# Replacements in a minibinder against a DUF2147 protein

The target is a DUF2147 domain-containing protein from the Rhizobium/Agrobacterium group.

Target sequence: MTIRSVFATVFISIASAASGADTVVGTWKTENGETSAIQPCGSNYCIVAKSGRYAGQQIGFFSRAGDTYTGRLTDPRTKTTYSGRLIVSGNSLKLRGCATRVLCKTQTWTRLN

Starting binder: NEIIEEALKEFLSGNAEKALKKIMKSFKDVVIEEYGVDEKRANRKADEILKKYRRKQNKLAKKGDEKGMRKAFKELVEEAEEVIKELAAQ

Co-folded model of the target and the binder:
Amino acid sequence: MTIRSVFATVFISIASAASGADTVVGTWKTENGETSAIQPCGSNYCIVAKSGRYAGQQIGFFSRAGDTYTGRLTDPRTKTTYSGRLIVSGNSLKLRGCATRVLCKTQTWTRLN
Amino acid sequence: NEIIEEALKEFLSGNAEKALKKIMKSFKDVVIEEYGVDEKRANRKADEILKKYRRKQNKLAKKGDEKGMRKAFKELVEEAEEVIKELAAQ
């Protein structure tokens, strides 16, 4: 008594438990028209210039804190570092870099992907 | 501190009123957005800091005291810094 059943195994559509990358991750257009990437960097996030004179240089290092990212920004021209904060809102990224608690500059970057 | 001296150089080499406006806007943005201070209170504190600076500025400009002007600007920045530092400690 031999029963041969060919069950087509319904393929498991397991959505990966790892969701996609954090929304900060991607390629961004800077205010001066250059391109920078934000990418995972261990358990944190790195900003790397992708175009212009300083292409290939890391210009930021950030950890996530709730809805924001805090860390350091580096001006590749002067090597000066600033305390930094990033806020992602859809396709818009606000960056605030501070030399002191009050001497800050804010930029807005737009997502390219 | 060295960073404040760099900011002072930019302030003195450019439009002083424009630089002052940028600093006071930065102060308000930080206290509102990062520390949750309501806009009326942030404006009131910024006005207090600015008014104190304006009194010094008027006197020092009349005398042509460049060193005193630099010191007054540095003191404005330091006062704004202390307000934010106090908020951070709460």

All structures and binding outcomes here are computed predictions, not measurements.

## Threonine in place of Phe27, tryptophan in place of Glu81

Binder Phe27 rests against target Val102, while Glu81 hydrogen-bonds to target Thr100 and the Arg101 backbone. Predicted affinity falls far below the starting design's. No reliable complex emerges, so neither replacement can be singled out.

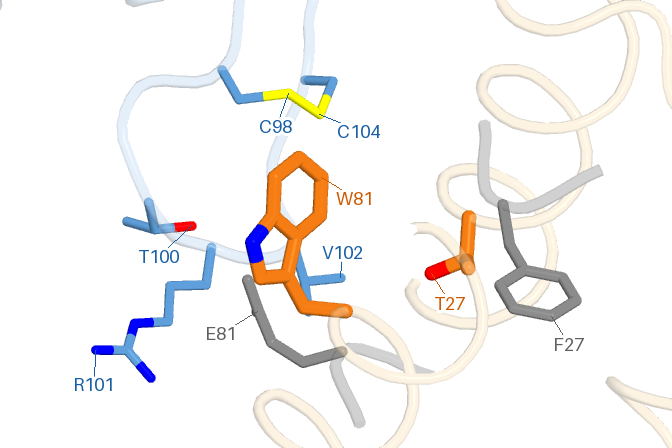
Replacements Thr27 and Trp81 near target Thr100, Arg101 and Val102, with old side chains gray, new ones orange and target residues blue. These views use one predicted model apiece and draw its polar contacts as dashes; some don't hold up in repeat predictions, and the text doesn't count them.

## Serine in place of Asn1, aspartate in place of Ser26 and Lys85, leucine in place of Asp29

Binder Asn1 has no steady partner, Ser26 hydrogen-bonds to target Val102's backbone, Asp29 grazes target Arg96, and Lys85 lies against target Arg101. Bearing these replacements, the binder is predicted to bind far more strongly and becomes the current lead.

Ser1 meets target Tyr82, Asp26 hydrogen-bonds to target Cys104's backbone, Leu29 leans on Arg96, and Asp85 forms a salt bridge with Arg101. Reversing the charge beside that arginine plausibly helps, though no replacement is tested alone.

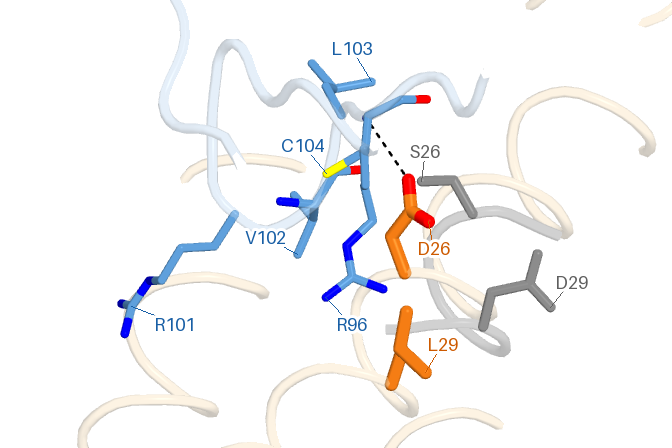
Replacements Asp26 and Leu29 near target Arg96, Val102 and Cys104.

## Valine in place of Ile3, methionine in place of Ile4, aspartate in place of Tyr35 and Ile84

Binder Ile3 nestles among target Tyr82, Leu103, Cys104 and Lys105, and Ile4 touches target Ala99. Ile84 contacts target Arg101, which Tyr35 only brushes. The binder's predicted grip loosens greatly. Its placement is uncertain, perhaps because nonpolar contact is lost.

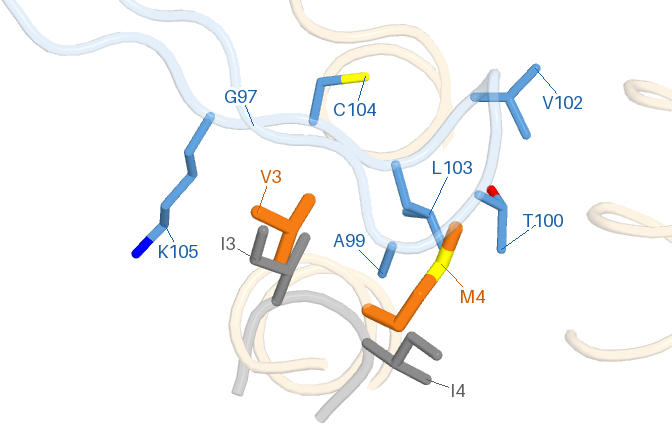
Replacements Val3 and Met4, overlaid on the earlier pose, near target Ala99 and Leu103.

## Methionine in place of Ile23, alanine in place of Asp26, proline in place of Leu29, tryptophan in place of Phe73

Binder Ile23 touches target Val102 and Leu103, and Phe73 grazes the latter. Asp26 bonds to target Cys104, and Leu29 meets target Arg96. This variant is modeled as a badly compromised binder, with no dependable pose. Proline may disrupt the second helix, and alanine has no hydrogen-bonding side chain.

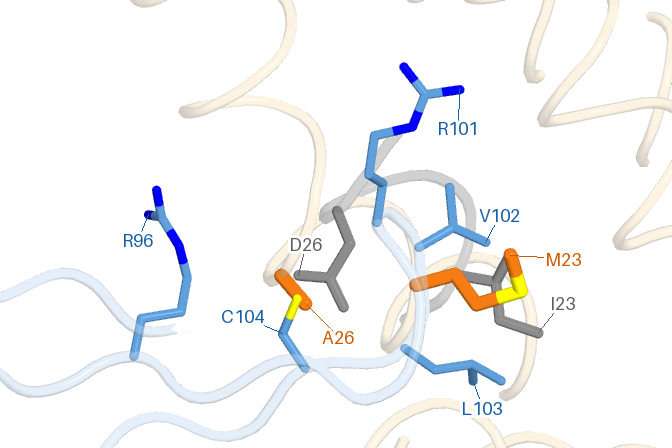
Replacements Ala26 and Met23, overlaid on the earlier pose, near target Val102, Leu103 and Cys104.

## Glutamate in place of Ile3, aspartate in place of Glu81

Binder Ile3 occupies the patch around target Tyr82 and Leu103, while Glu81 holds target Arg101 by side chain and backbone. Predicted binding is sharply down against the current lead. Glu3 keeps only Tyr82, and Asp81 retains the salt bridge but loses close packing. Reduced coverage at either site may be responsible.

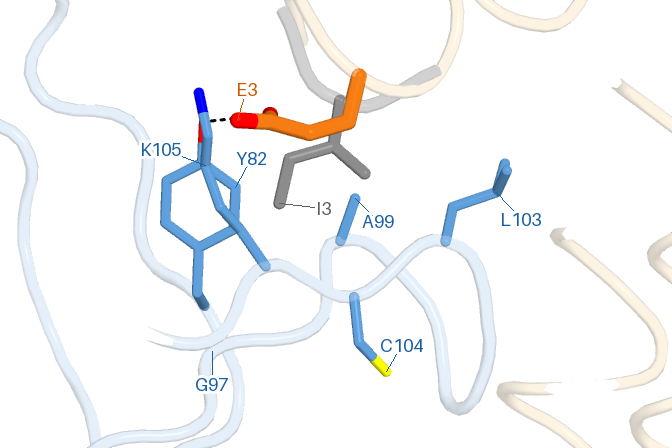
Replacement Glu3 near target Tyr82, Leu103 and Lys105.

## Glutamate in place of Leu29, threonine in place of Val30

Binder Leu29 and Val30 lie against target Arg96 and Arg101, respectively. The replacements are predicted to favor complex formation, and both carry forward into the current lead.

Glu29 forms salt bridges with target Lys94 and Arg96, while Thr30 hydrogen-bonds to Arg96 and the Arg101 backbone. Both preserve the old packing, so the gain probably comes from adding polar partners for a positively charged surface.

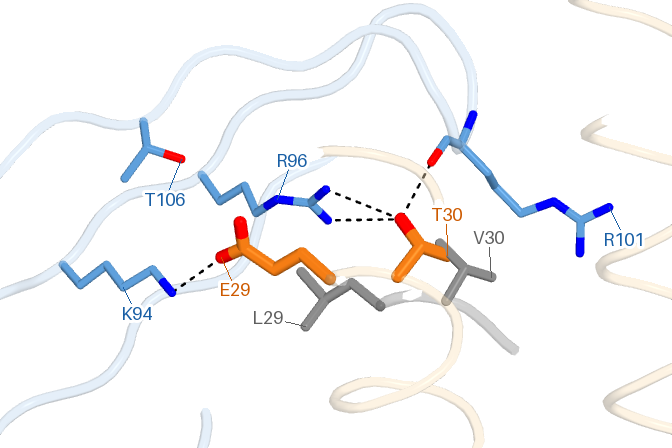
Replacements Glu29 and Thr30 near target Lys94, Arg96 and Arg101.

## Glutamine in place of Ile3, lysine in place of Glu6, glycine in place of Asp26, proline in place of Glu33

Binder Ile3 covers the target's Tyr82 patch, while Glu6, Asp26 and Glu33 pair with target Lys105, Arg96 and Lys94, respectively. Computed affinity stands far below the current lead's. That packing and those salt bridges disappear, and glycine and proline may also destabilize the helix.

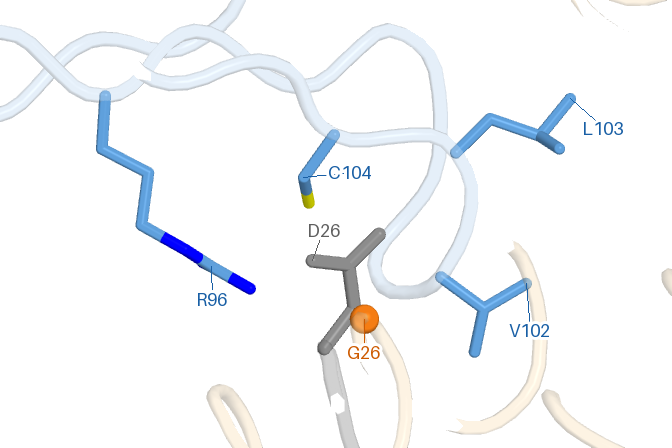
Replacement Gly26 near target Arg96 and Cys104.

## Asparagine in place of Asp26, glutamate in place of Asp85

Binder Asp26 and Asp85 pair with target Arg96 and Arg101, respectively. With these replacements, the binder is expected to bind far less strongly. Glu85 keeps its salt bridge, whereas neutral Asn26 keeps hydrogen bonds but loses the bridge. That missing charge is the likelier cause.

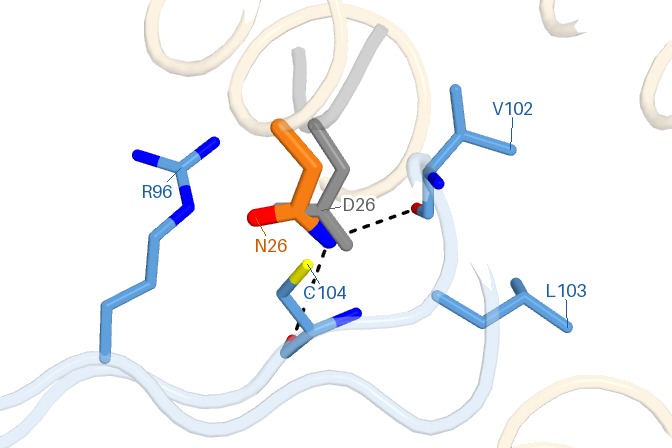
Replacement Asn26 near target Arg96, Val102 and Cys104.

## Asparagine in place of Asp26, aspartate in place of Glu29, valine in place of Thr30, glutamate in place of Asp85

Binder Asp26, Glu29 and Thr30 converge on target Arg96, and Asp85 pairs with target Arg101. The modeled grip is much loosened. Glu85 still reaches its partner, but Asn26 loses its salt bridge, and the shorter Asp29 and nonpolar Val30 scarcely reach Arg96, probably leaving it poorly held.

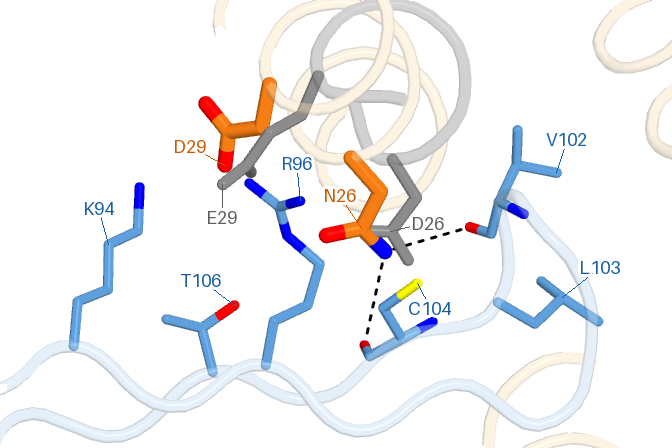
Replacements Asn26 and Asp29 near target Lys94 and Arg96.

## Aspartate in place of Phe27, tryptophan in place of Glu29, proline in place of Ile84, glutamate in place of Asp85

Binder Phe27 touches target Val102, Glu29 bridges target Lys94 and Arg96, and Ile84 and Asp85 contact target Arg101. The variant is predicted to be a much poorer binder. No convincing pose appears, possibly reflecting lost packing, lost charge pairing or a distorted helix.

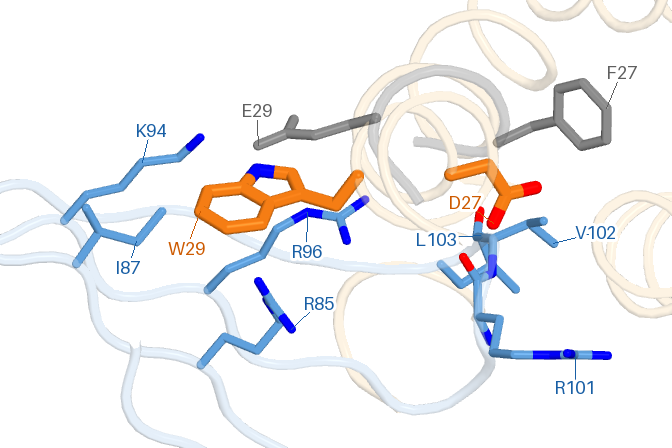
Replacements Trp29 and Asp27, overlaid on the earlier pose, near target Lys94, Arg96 and Val102.

## Isoleucine in place of Asp26, tryptophan in place of Asp85

These binder aspartates offset the charges of target Arg96 and Arg101. Computed binding drops steeply against the current lead. The complex cannot be placed reliably, perhaps because bulky, uncharged side chains cannot replace the salt bridges.

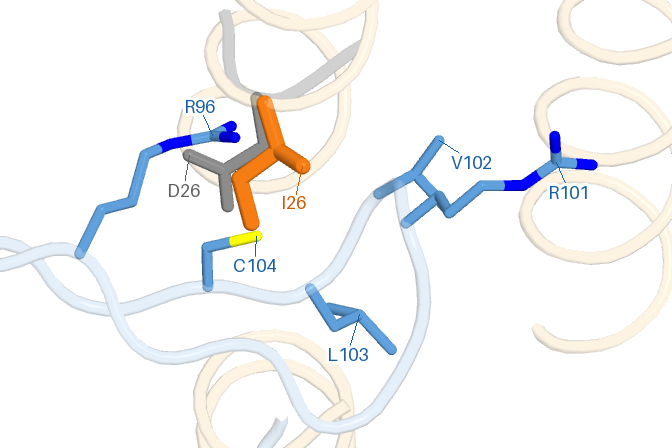
Replacement Ile26, overlaid on the earlier pose, near target Arg96 and Cys104.

## Tyrosine in place of Thr30, proline in place of Glu33, aspartate in place of Glu81, glutamine in place of Asp85

Binder Thr30, Glu81 and Asp85 surround target Arg101, while Glu33 pairs with target Lys94. The replacements are predicted to strongly disfavor complex formation. With no trustworthy pose, crowding by tyrosine and helix disruption by proline remain guesses.

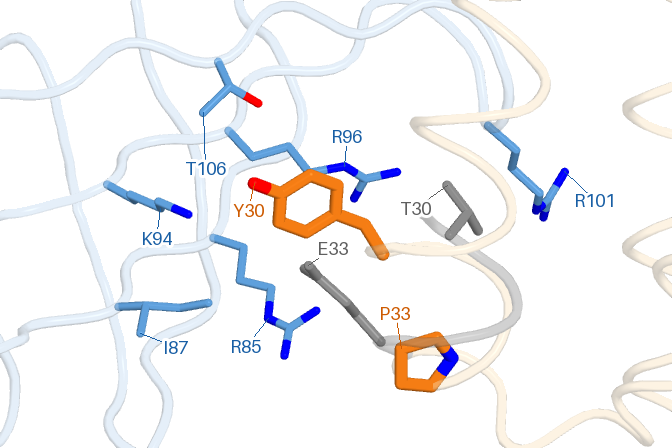
Replacements Tyr30 and Pro33 near target Lys94, Arg96 and Arg101.

## Aspartate in place of Ser1 and Glu29, glutamate in place of Ile3, serine in place of Asp26

Binder Ser1 and Ile3 touch target Tyr82, while Asp26 and Glu29 pair with target Arg96. Predicted affinity lies far below the current lead's. Asp1 and Glu3 largely disengage, and Ser26 and Asp29 make hydrogen bonds but no salt bridges. Placement of negative charge seems to matter more than its amount.

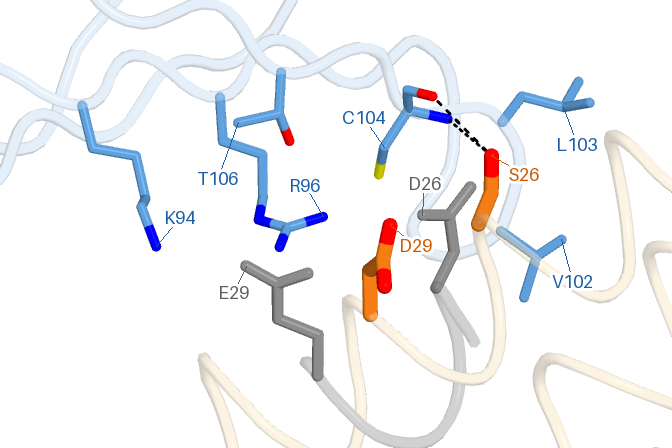
Replacements Ser26 and Asp29 near target Lys94, Arg96 and Cys104.

## Glutamine in place of Thr30, aspartate in place of Glu81

Binder Thr30 and Glu81 both hydrogen-bond to target Arg101's backbone, and Thr30 also bonds to target Arg96. So altered, the binder is predicted to bind much more weakly. Those bonds vanish, although Gln30 still touches Arg101 and Asp81 keeps its salt bridge. Side-chain length probably matters at one or both positions.

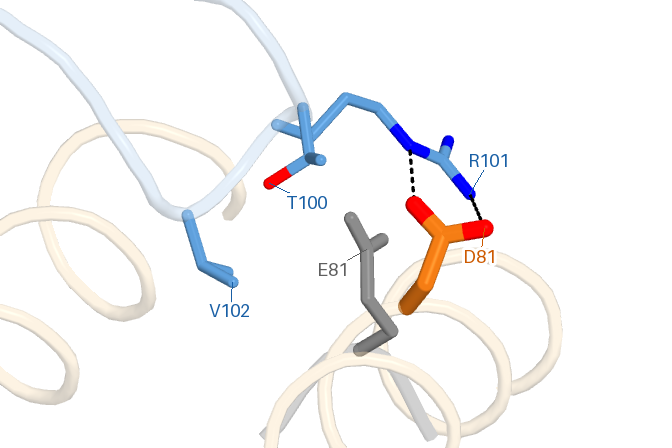
Replacement Asp81 near target Thr100 and Arg101.

## Lysine in place of Ile4, tyrosine in place of Phe27 and Glu29, aspartate in place of Glu81

Binder Ile4 touches target Ala99 and Leu103, and Phe27 meets target Val102. Glu29 bridges target Lys94 and Arg96, and Glu81 holds target Arg101. The computed grip slackens greatly, without a credible pose. Adding polarity at nonpolar contacts while removing Glu29's charge may contribute.

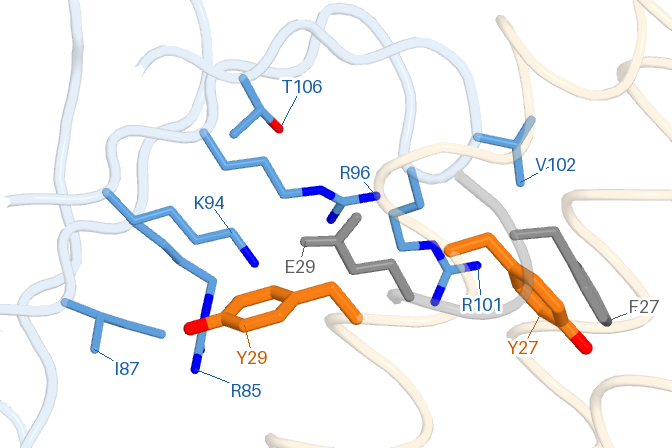
Replacements Tyr29 and Tyr27, overlaid on the earlier pose, near target Lys94, Arg96 and Val102.

## Asparagine in place of Asp26, valine in place of Thr30, tyrosine in place of Leu50, glutamate in place of Asp85

Binder Asp26 and Thr30 engage target Arg96, Asp85 pairs with target Arg101, and Leu50 has no lasting target contact. This variant is modeled as a far weaker binder. Tyr50 stays off the interface and Glu85 keeps its bridge, but Asn26 and Val30 release Arg96, a likely source of the loss.

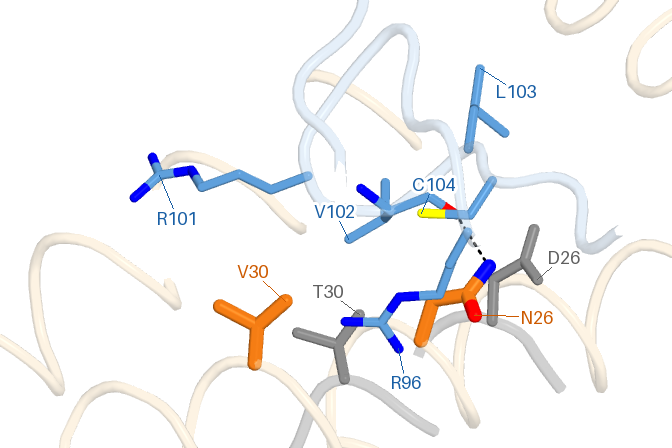
Replacements Asn26 and Val30 near target Arg96 and Arg101.

## What the predictions favor

The best design overall carries Ser1, Asp26, Glu29, Thr30 and Asp85, and is predicted to bind far better than the starting design.

Final binder: SEIIEEALKEFLSGNAEKALKKIMKDFKETVIEEYGVDEKRANRKADEILKKYRRKQNKLAKKGDEKGMRKAFKELVEEAEEVIDELAAQ

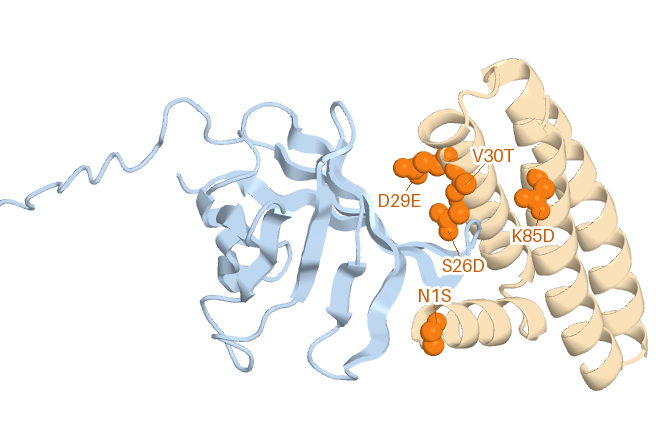
The final complex, with the target pale blue, the binder pale orange and side chains that differ from the start as orange spheres.

The predictions favor well-placed acidic side chains facing target Lys94, Arg96 and Arg101. On the binder, that means aspartate at 26, the longer glutamate at 29 and 81, and an acid at 85, supported by threonine's hydroxyl at 30. They also favor keeping nonpolar binder Ile3, Ile4, Ile23 and Phe27 against the surface formed by target Tyr82, Ala99, Val102 and Leu103.

They disfavor neutralizing binder position 26, shortening 29 or 81, making nonpolar contacts polar, and putting proline in the interface helices. Because every variant combines replacements, these preferences are inferred from recurring patterns rather than isolated tests.